The target was a Cupin 2 conserved barrel domain-containing protein from an Acidimicrobiaceae bacterium.

Target sequence: MVLEPGERSPMHHHEHDYIVVVVEGDHVTVEPLEAGSKSAPVVPGHSVFLRKGGTEVAVNSGAVRYRDVQIELLDS

Starting nanobody, numbered sequentially along the chain: QVQLQESGGGLVQAGGSLRLSCAASGGASGLSLMGWFRQAPGKEREFVAASAWAFGFTYYADSVRGRFTISRDNAKNTVYLEMNSLKPEDTAVYYCAASRFFDFDIERPERWDFWGQGTQVTVSS

Here is the predicted structure of the unmutated complex.
């Protein structure tokens, strides 16, 4: 996924557990459908394991391009 | 099996401070997320604060933001909750919680894998 500064993803739902690997970016905001927004700094090379079932919009709340690779665990 | 042990609860006067600790054992190095919930008598368990290892992420319920501080000691697999400017409405059983997953939907208790037994915090007026 690639987001320019201030750009928003479509609302999307995760059917499977997944891994996010940050390729570039400095700050991201996530807007879950049923909860308040969450923001965090990000660093290239960071990865995180996320549970399926979330529905959210991602926002590049930073000053540089945000890029990640998302790896879905299809057996999940 | 991951086990969570809370300590540091007690009785304090309004305006006072307490520090809660939660030590994780039994494979705790695989925990991505640790945090605190509380449950007052007659109320549902509510989110207080969370800390994640991966991003330096911290998040607070609006009712405690600016008064409570969550921190971690990764070497000890321990999370702390520093509670300042305590109010009678902060009276509750405080539960430590943890998960192996990072999750943006952290306010929902069902998204958390492991739970402590709770420690009572009582704030007198």
């Amino acid at each position: 996924m690639v987001l320019e500064p201030g750009e928003r993803s479509p609302m999307h739902h995760h059917e499977h557990d997944y891994i996010v690997v940050v390729v570039e970016g400095d700050h991201v905001t996530v807007e879950p459908l049923e909860a308040g927004s969450k923001s965090a700094p990000v660093v290239p090379g960071h990865s995180v394991f996320l549970r399926k079932g979330g529905t959210e919009v991602a926002v590049n709340s930073g000053a540089v391009r945000y890029r990640d690779v998302q790896i879905e665990l299809l057996d999940s | 099996q991951v086990q969570l042990q809370e300590s540091g609860g007690g009785l304090v006067q309004a305006g006072g401070s307490l520090r809660l600790s939660c030590a994780a054992s039994g494979g705790a190095s695989g925990l991505s997320l640790m945090g605190w919930f509380r449950q007052a008598p007659g109320k549902e368990r509510e989110f207080v604060a969370a800390s994640a290892w991966a991003f330096g992420f911290t998040y607070y319920a609006d009712s405690v933001r600016g008064r409570f501080t969550i921190s971690r000691d990764n070497a000890k697999n321990t999370v702390y909750l520093e509670m300042n400017s305590l109010k009678p409405e902060d009276t509750a059983v405080y539960y430590c919680a943890a998960s192996r997953f990072f999750d943006f939907d952290i306010e929902r208790p069902e998204r958390w894998d492991f739970w402590g037994q709770g420690t009572q915090v009582t704030v007198s007026s």

Every structure and binding outcome here was computed rather than measured.

The first variant was F104->W in CDR3, where the phenylalanine lay against target V30, K38 and L50 and made a backbone hydrogen bond to K38. The prediction was a large improvement, and this became the incumbent. Tryptophan kept the V30 and K38 contacts but lost L50; its broader ring may have covered the valine and the lysine's aliphatic stem better.

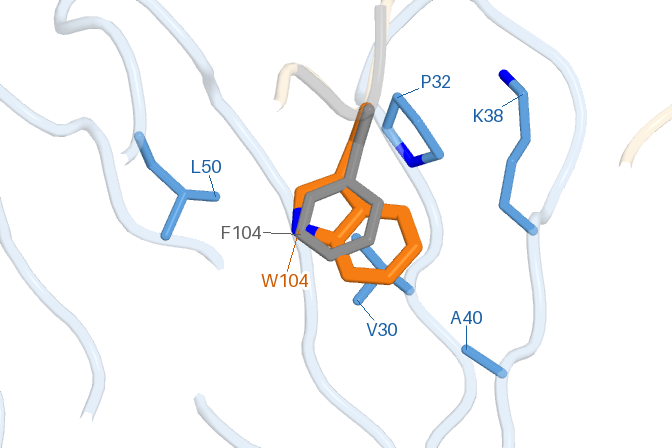
F104->W beside target V30, K38 and L50, with the old side chain gray, the new one orange and target residues blue. Each close-up shows one of several predicted models, with close polar atoms joined by dashes; the discussion ignores those that don't recur across predictions.

Next came F101->Y, at a CDR3 ring touching target D17, F49, L50 and R51. Binding was expected to stay level, and the incumbent remained. Tyrosine added a hydrogen bond to D17, perhaps gaining only what it cost to strip water from the partners.

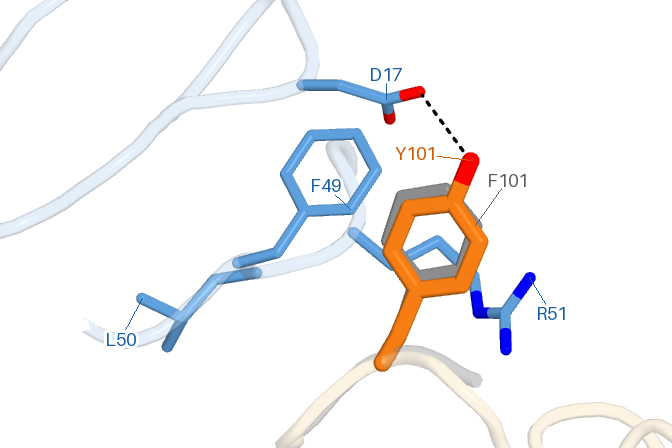
F101->Y with target D17, F49, L50 and R51.

S32->T, A54->G, F102->R and D105->E came together. F102 had rested on target V48 and L50 and paired its backbone with F49 and R51; the others only grazed the target. Carrying these, the binder was predicted to bind worse than the incumbent. R102 kept the backbone pairing but left V48, while E105 reached target A35 and T55. A charge on that hydrophobic patch may have hurt, though no substitution was isolated.

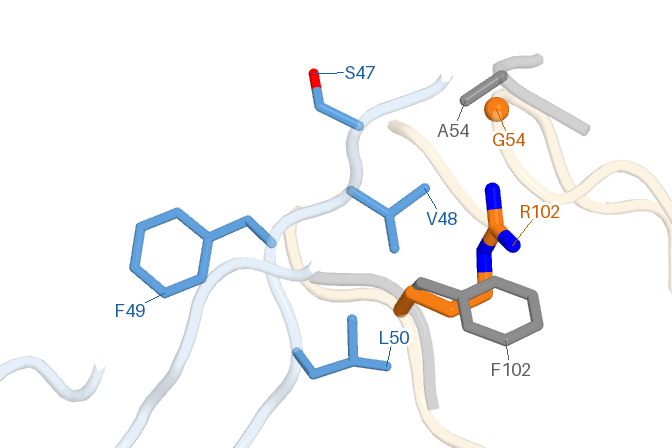
F102->R and A54->G near target V48, F49 and L50.

Y59->F removed the hydroxyl from a CDR2 tyrosine lying against target K38. This was a probable severe impairment, with no reliable bound arrangement emerging. The hydroxyl apparently mattered, although the ring's contact with K38 did not explain why.

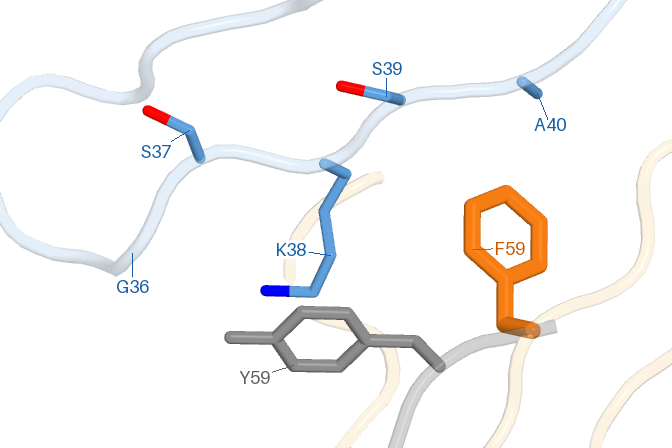
Y59->F beside target K38, S39 and A40.

E107->W replaced a CDR3 glutamate that formed a salt bridge with target K38. Binding was expected to fall sharply, and the binder could not be placed with confidence. Presumably a bulky neutral ring could not replace the lysine's charged partner.

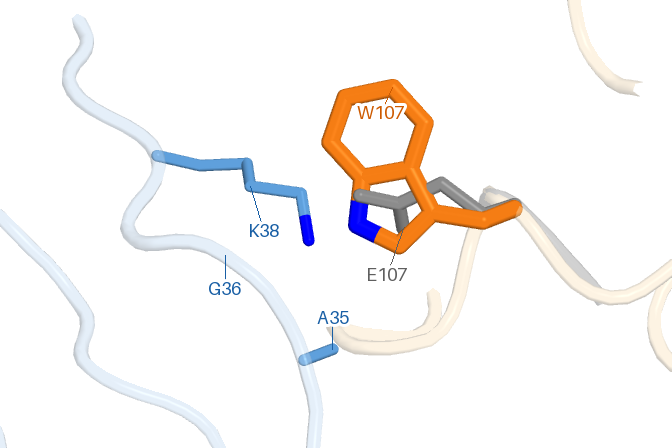
E107->W, laid onto the earlier design's pose, near target A35, G36 and K38.

The next variant combined F57->V, S99->T, D105->Y and I106->Y. F57 had touched target K38 and A40, S99 hydrogen-bonded to R51, D105 brushed A35, and I106 leaned on K38. This binder was predicted to bind better and became the incumbent.

Y105 spread over target P32, A35 and G54 and hydrogen-bonded to the backbone of L33 and T55. T99 and Y106 kept their predecessors' partners, while V57 made little contact. Binder Y59 traded K38 for a hydrogen bond to the target's S39 backbone, R108 reached the E34 backbone, and F102 lost its packing. The new surface under Y105 was a plausible source of the gain, but the credit belonged to the set.

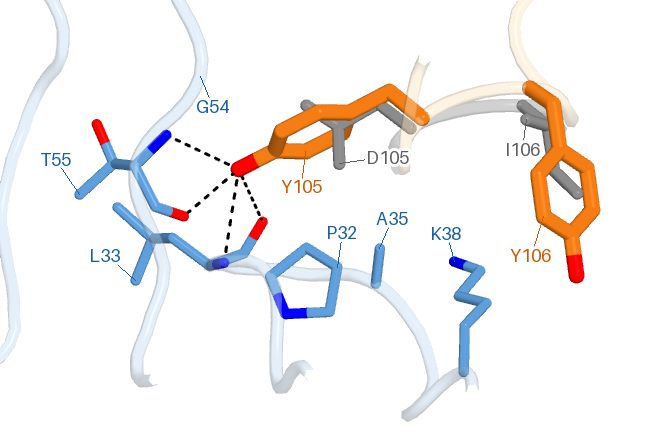
D105->Y and I106->Y with target P32, L33, A35, K38, G54 and T55.

F101->T, F102->R and R108->M followed, all in CDR3. F101 had covered target D17 and F49 through R51, while F102 and R108 bonded to the backbone of F49 and E34 respectively. The result was a probable heavy loss, without a dependable model of the complex. Removing two adjacent rings may have left too little hydrophobic surface facing that target strand.

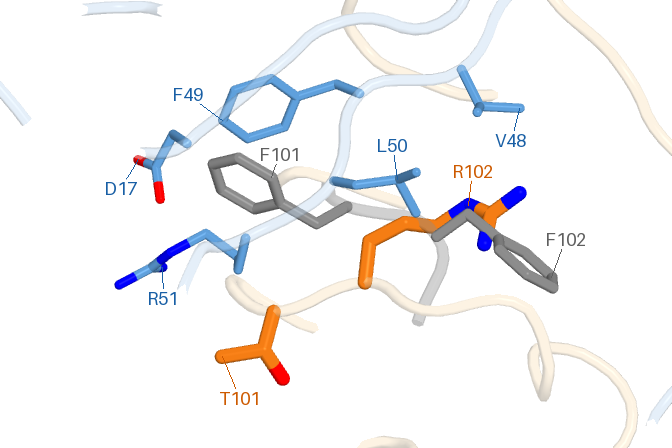
F101->T and F102->R against target D17 and V48 through R51.

V57->F, Y59->H and F102->I altered residues that had, respectively, skimmed target S39 and P41, bonded to the S39 backbone, and paired with F49. Binding was expected to drop far below the incumbent's. I102 kept the pairing and packed against target V48 and L50, but H59 made no lasting contact and binder F55 left target V42. As with Y59->F, losing the tyrosine was a reasonable suspect.

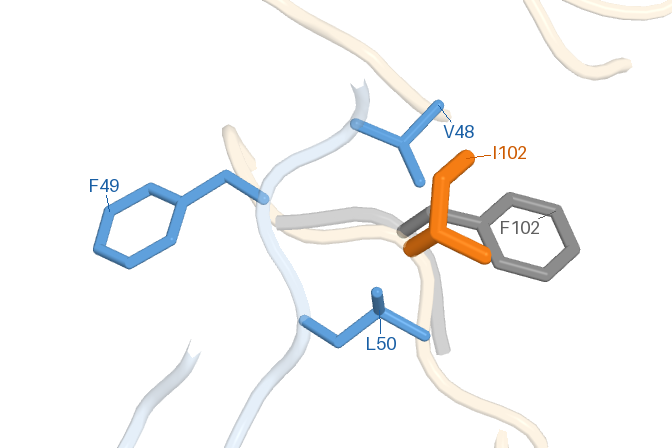
F102->I beside target V48, F49 and L50.

Then came F55->L, Y106->N and R111->A. F55 in CDR2 had sat on target A40, V42 and V48, Y106 on K38, and R111 made a backbone hydrogen bond with R51. The binder was predicted to bind much worse. N106 still touched K38, but L55 shifted toward target P41, V43 and H46, and both the R51 bond and binder A54's backbone bond to H46 disappeared. Leucine may have fitted the patch less well than a flat ring.

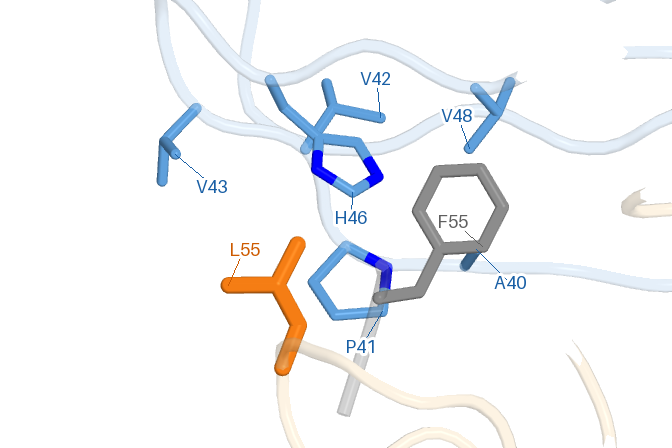
F55->L among target A40, P41, V42, V43, H46 and V48.

Y59->L, Y106->W and R111->E changed the binder's partners for target S39, K38 and R51 respectively. The prediction was a severe impairment, and no convincing complex formed. Leucine could not make the tyrosine's side-chain hydrogen bond, though extra bulk at 106 or charge reversal at 111 might also have contributed.

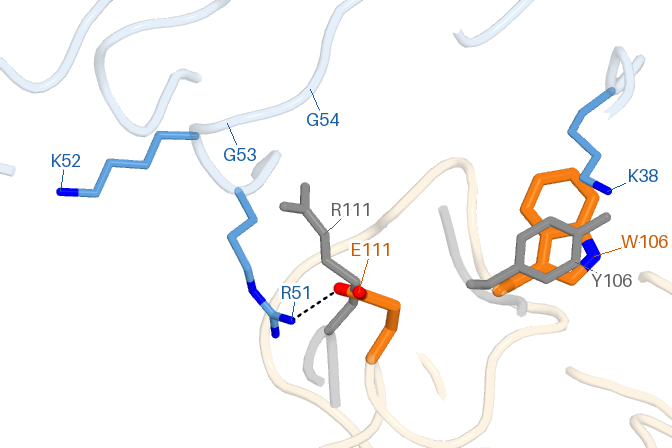
Y106->W and R111->E near target K38 and R51 through G54.

F55->Y, F101->Y and R111->Y put tyrosines at the contacts with the target's A40/V42/V48 patch, D17/F49 region and R51. Binding was expected to decrease greatly. All three kept their partners, and Y101 bonded to target D17, but W104 lost its backbone bond to target K38. Since F101->Y had been harmless alone, suspicion fell on a hydroxyl in the hydrophobic patch or the missing arginine.

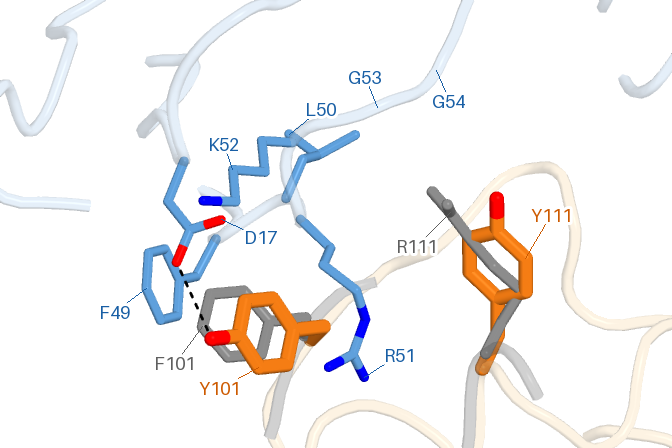
F101->Y and R111->Y with target D17 and F49 through G54.

F101->Y was then tried alone on this incumbent, where the ring still met target D17 and F49 through R51. The binder was predicted to bind about as well, and the substitution was not kept. The D17 hydrogen bond returned and F102 regained target V48, without evident benefit.

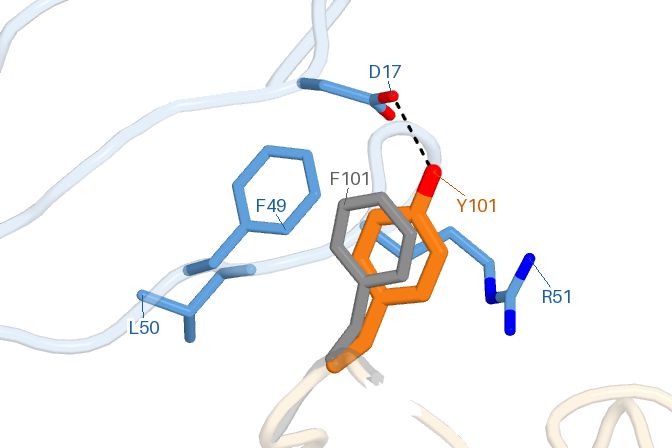
F101->Y beside target D17, F49, L50 and R51.

The same F101->Y was next joined by S29->F and S32->D, at CDR1 serines with no persistent target contact. This was a probable improvement and became the incumbent. Y101 again bonded to D17, and binder A54 and F102 both settled against target V48. F29 stayed off the target and D32 only brushed V48. Because F101->Y alone had been neutral, the CDR1 pair probably contributed, perhaps by positioning neighboring loops.

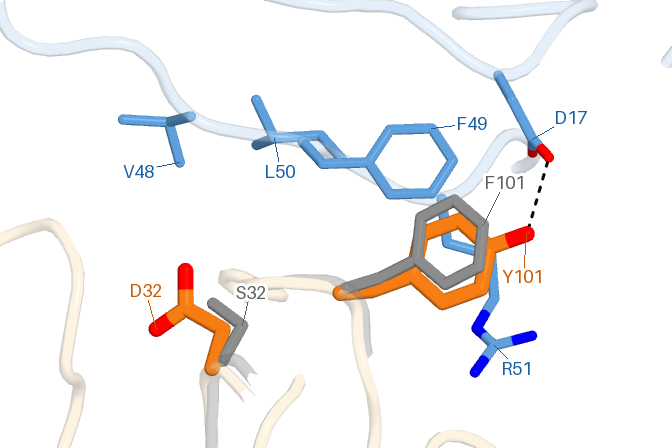
S32->D and F101->Y near target D17 and V48 through R51.

A52->M, A54->S and E107->D came next. A52 had no regular contact, A54 touched target V48 and bonded through its backbone to H46, and E107 paired with K38. Binding was expected to fall steeply. The hydrogen bond and salt bridge survived, and M52 stayed off the target, but S54 left V48, binder R108 lost target E34, and binder R111 approached the like-charged R51. Several small displacements may have added up.

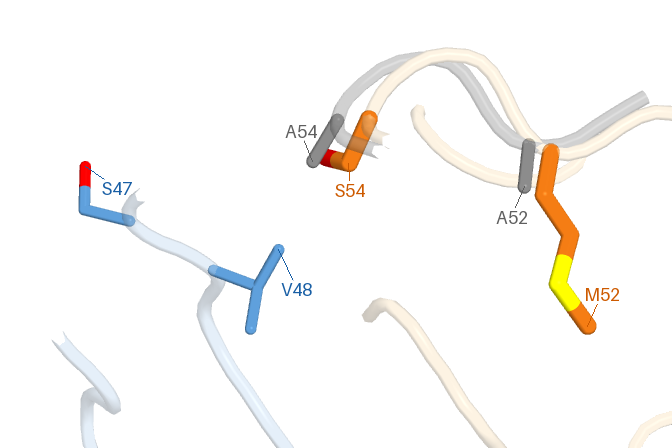
A52->M and A54->S near target S47 and V48.

Another variant combined V57->Y, R100->F, Y101->F and R111->Y. V57 had touched target P41, R100 grazed F49, Y101 bonded to D17, and R111 to R51. It was predicted to bind far worse than the incumbent. Y57 kept P41, but F100 had no stable contact, F101 lost D17, and Y111 scarcely reached R51. Binder D103 also lost a salt bridge to R51, suggesting that the network around this target arginine had loosened.

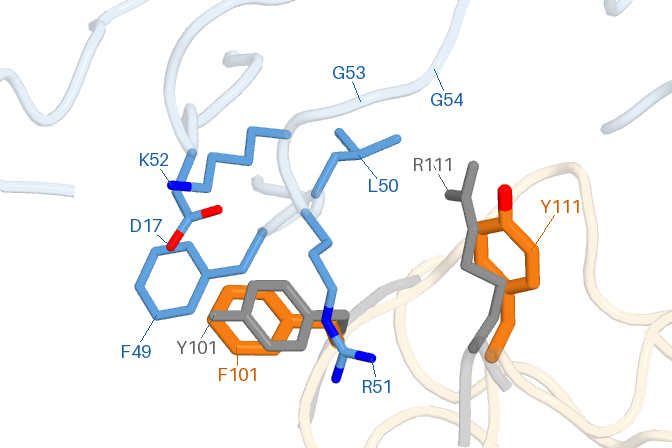
Y101->F and R111->Y with target D17 and F49 through G54.

R108->N shortened the CDR3 residue bonded to the target's E34 backbone. This was a probable wash, and the incumbent stood. Asparagine made no sustained contact, so that bond appeared dispensable.

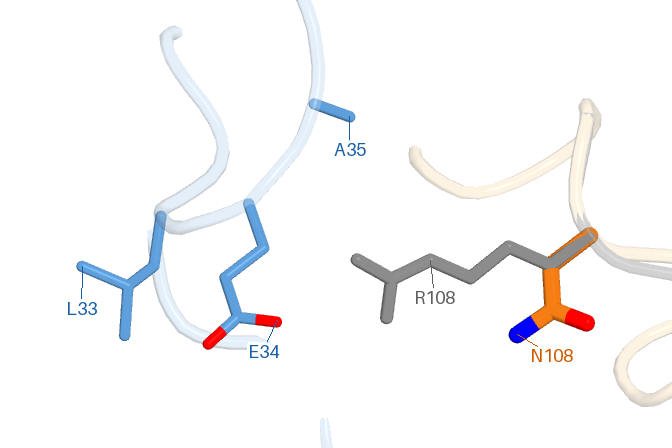
R108->N near target L33, E34 and A35.

The best design overall carried S29->F, S32->D, F57->V, S99->T, F101->Y, F104->W, D105->Y and I106->Y. It had a confidently modelled interface and was predicted to bind far better than the starting nanobody.

Final sequence: QVQLQESGGGLVQAGGSLRLSCAASGGAFGLDLMGWFRQAPGKEREFVAASAWAFGVTYYADSVRGRFTISRDNAKNTVYLEMNSLKPEDTAVYYCAATRYFDWYYERPERWDFWGQGTQVTVSS

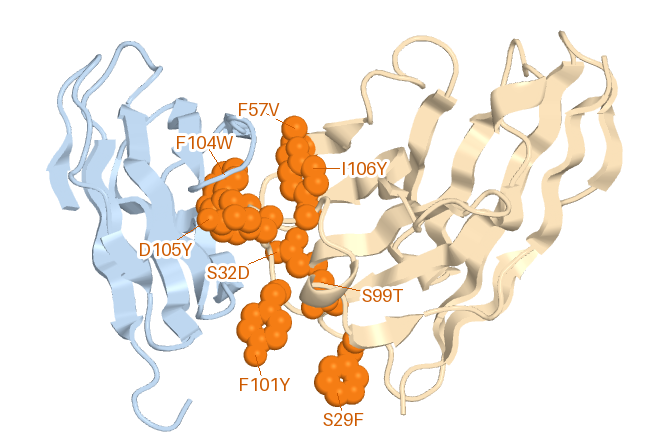
The final complex, with the target pale blue, the binder pale orange and side chains differing from the start as orange spheres.

The predictions favored an aromatic-rich CDR3 with its backbone paired to target F49 at binder position 102. Tryptophan at 104, over target V30 and K38, gave the clearest single gain. Position 101 took phenylalanine or tyrosine, and tyrosine at 105, by the target's P32 to A35 stretch, belonged to a favorable set. The target's basic residues were met by acids, K38 by binder E107 and R51 by D103 and D113, with T99 adding a hydrogen bond to R51. In CDR2, the models favored Y59 by target S39, and A54 and F55 on the hydrophobic patch around target V48.

The clearest things to avoid were removing the hydroxyl at binder 59 and replacing the acid at 107 with a bulky ring. Every variant altering binder A54, F55, F102 or R111 also fared worse in the predictions, though always alongside other substitutions, whereas R108 could become asparagine at no apparent cost.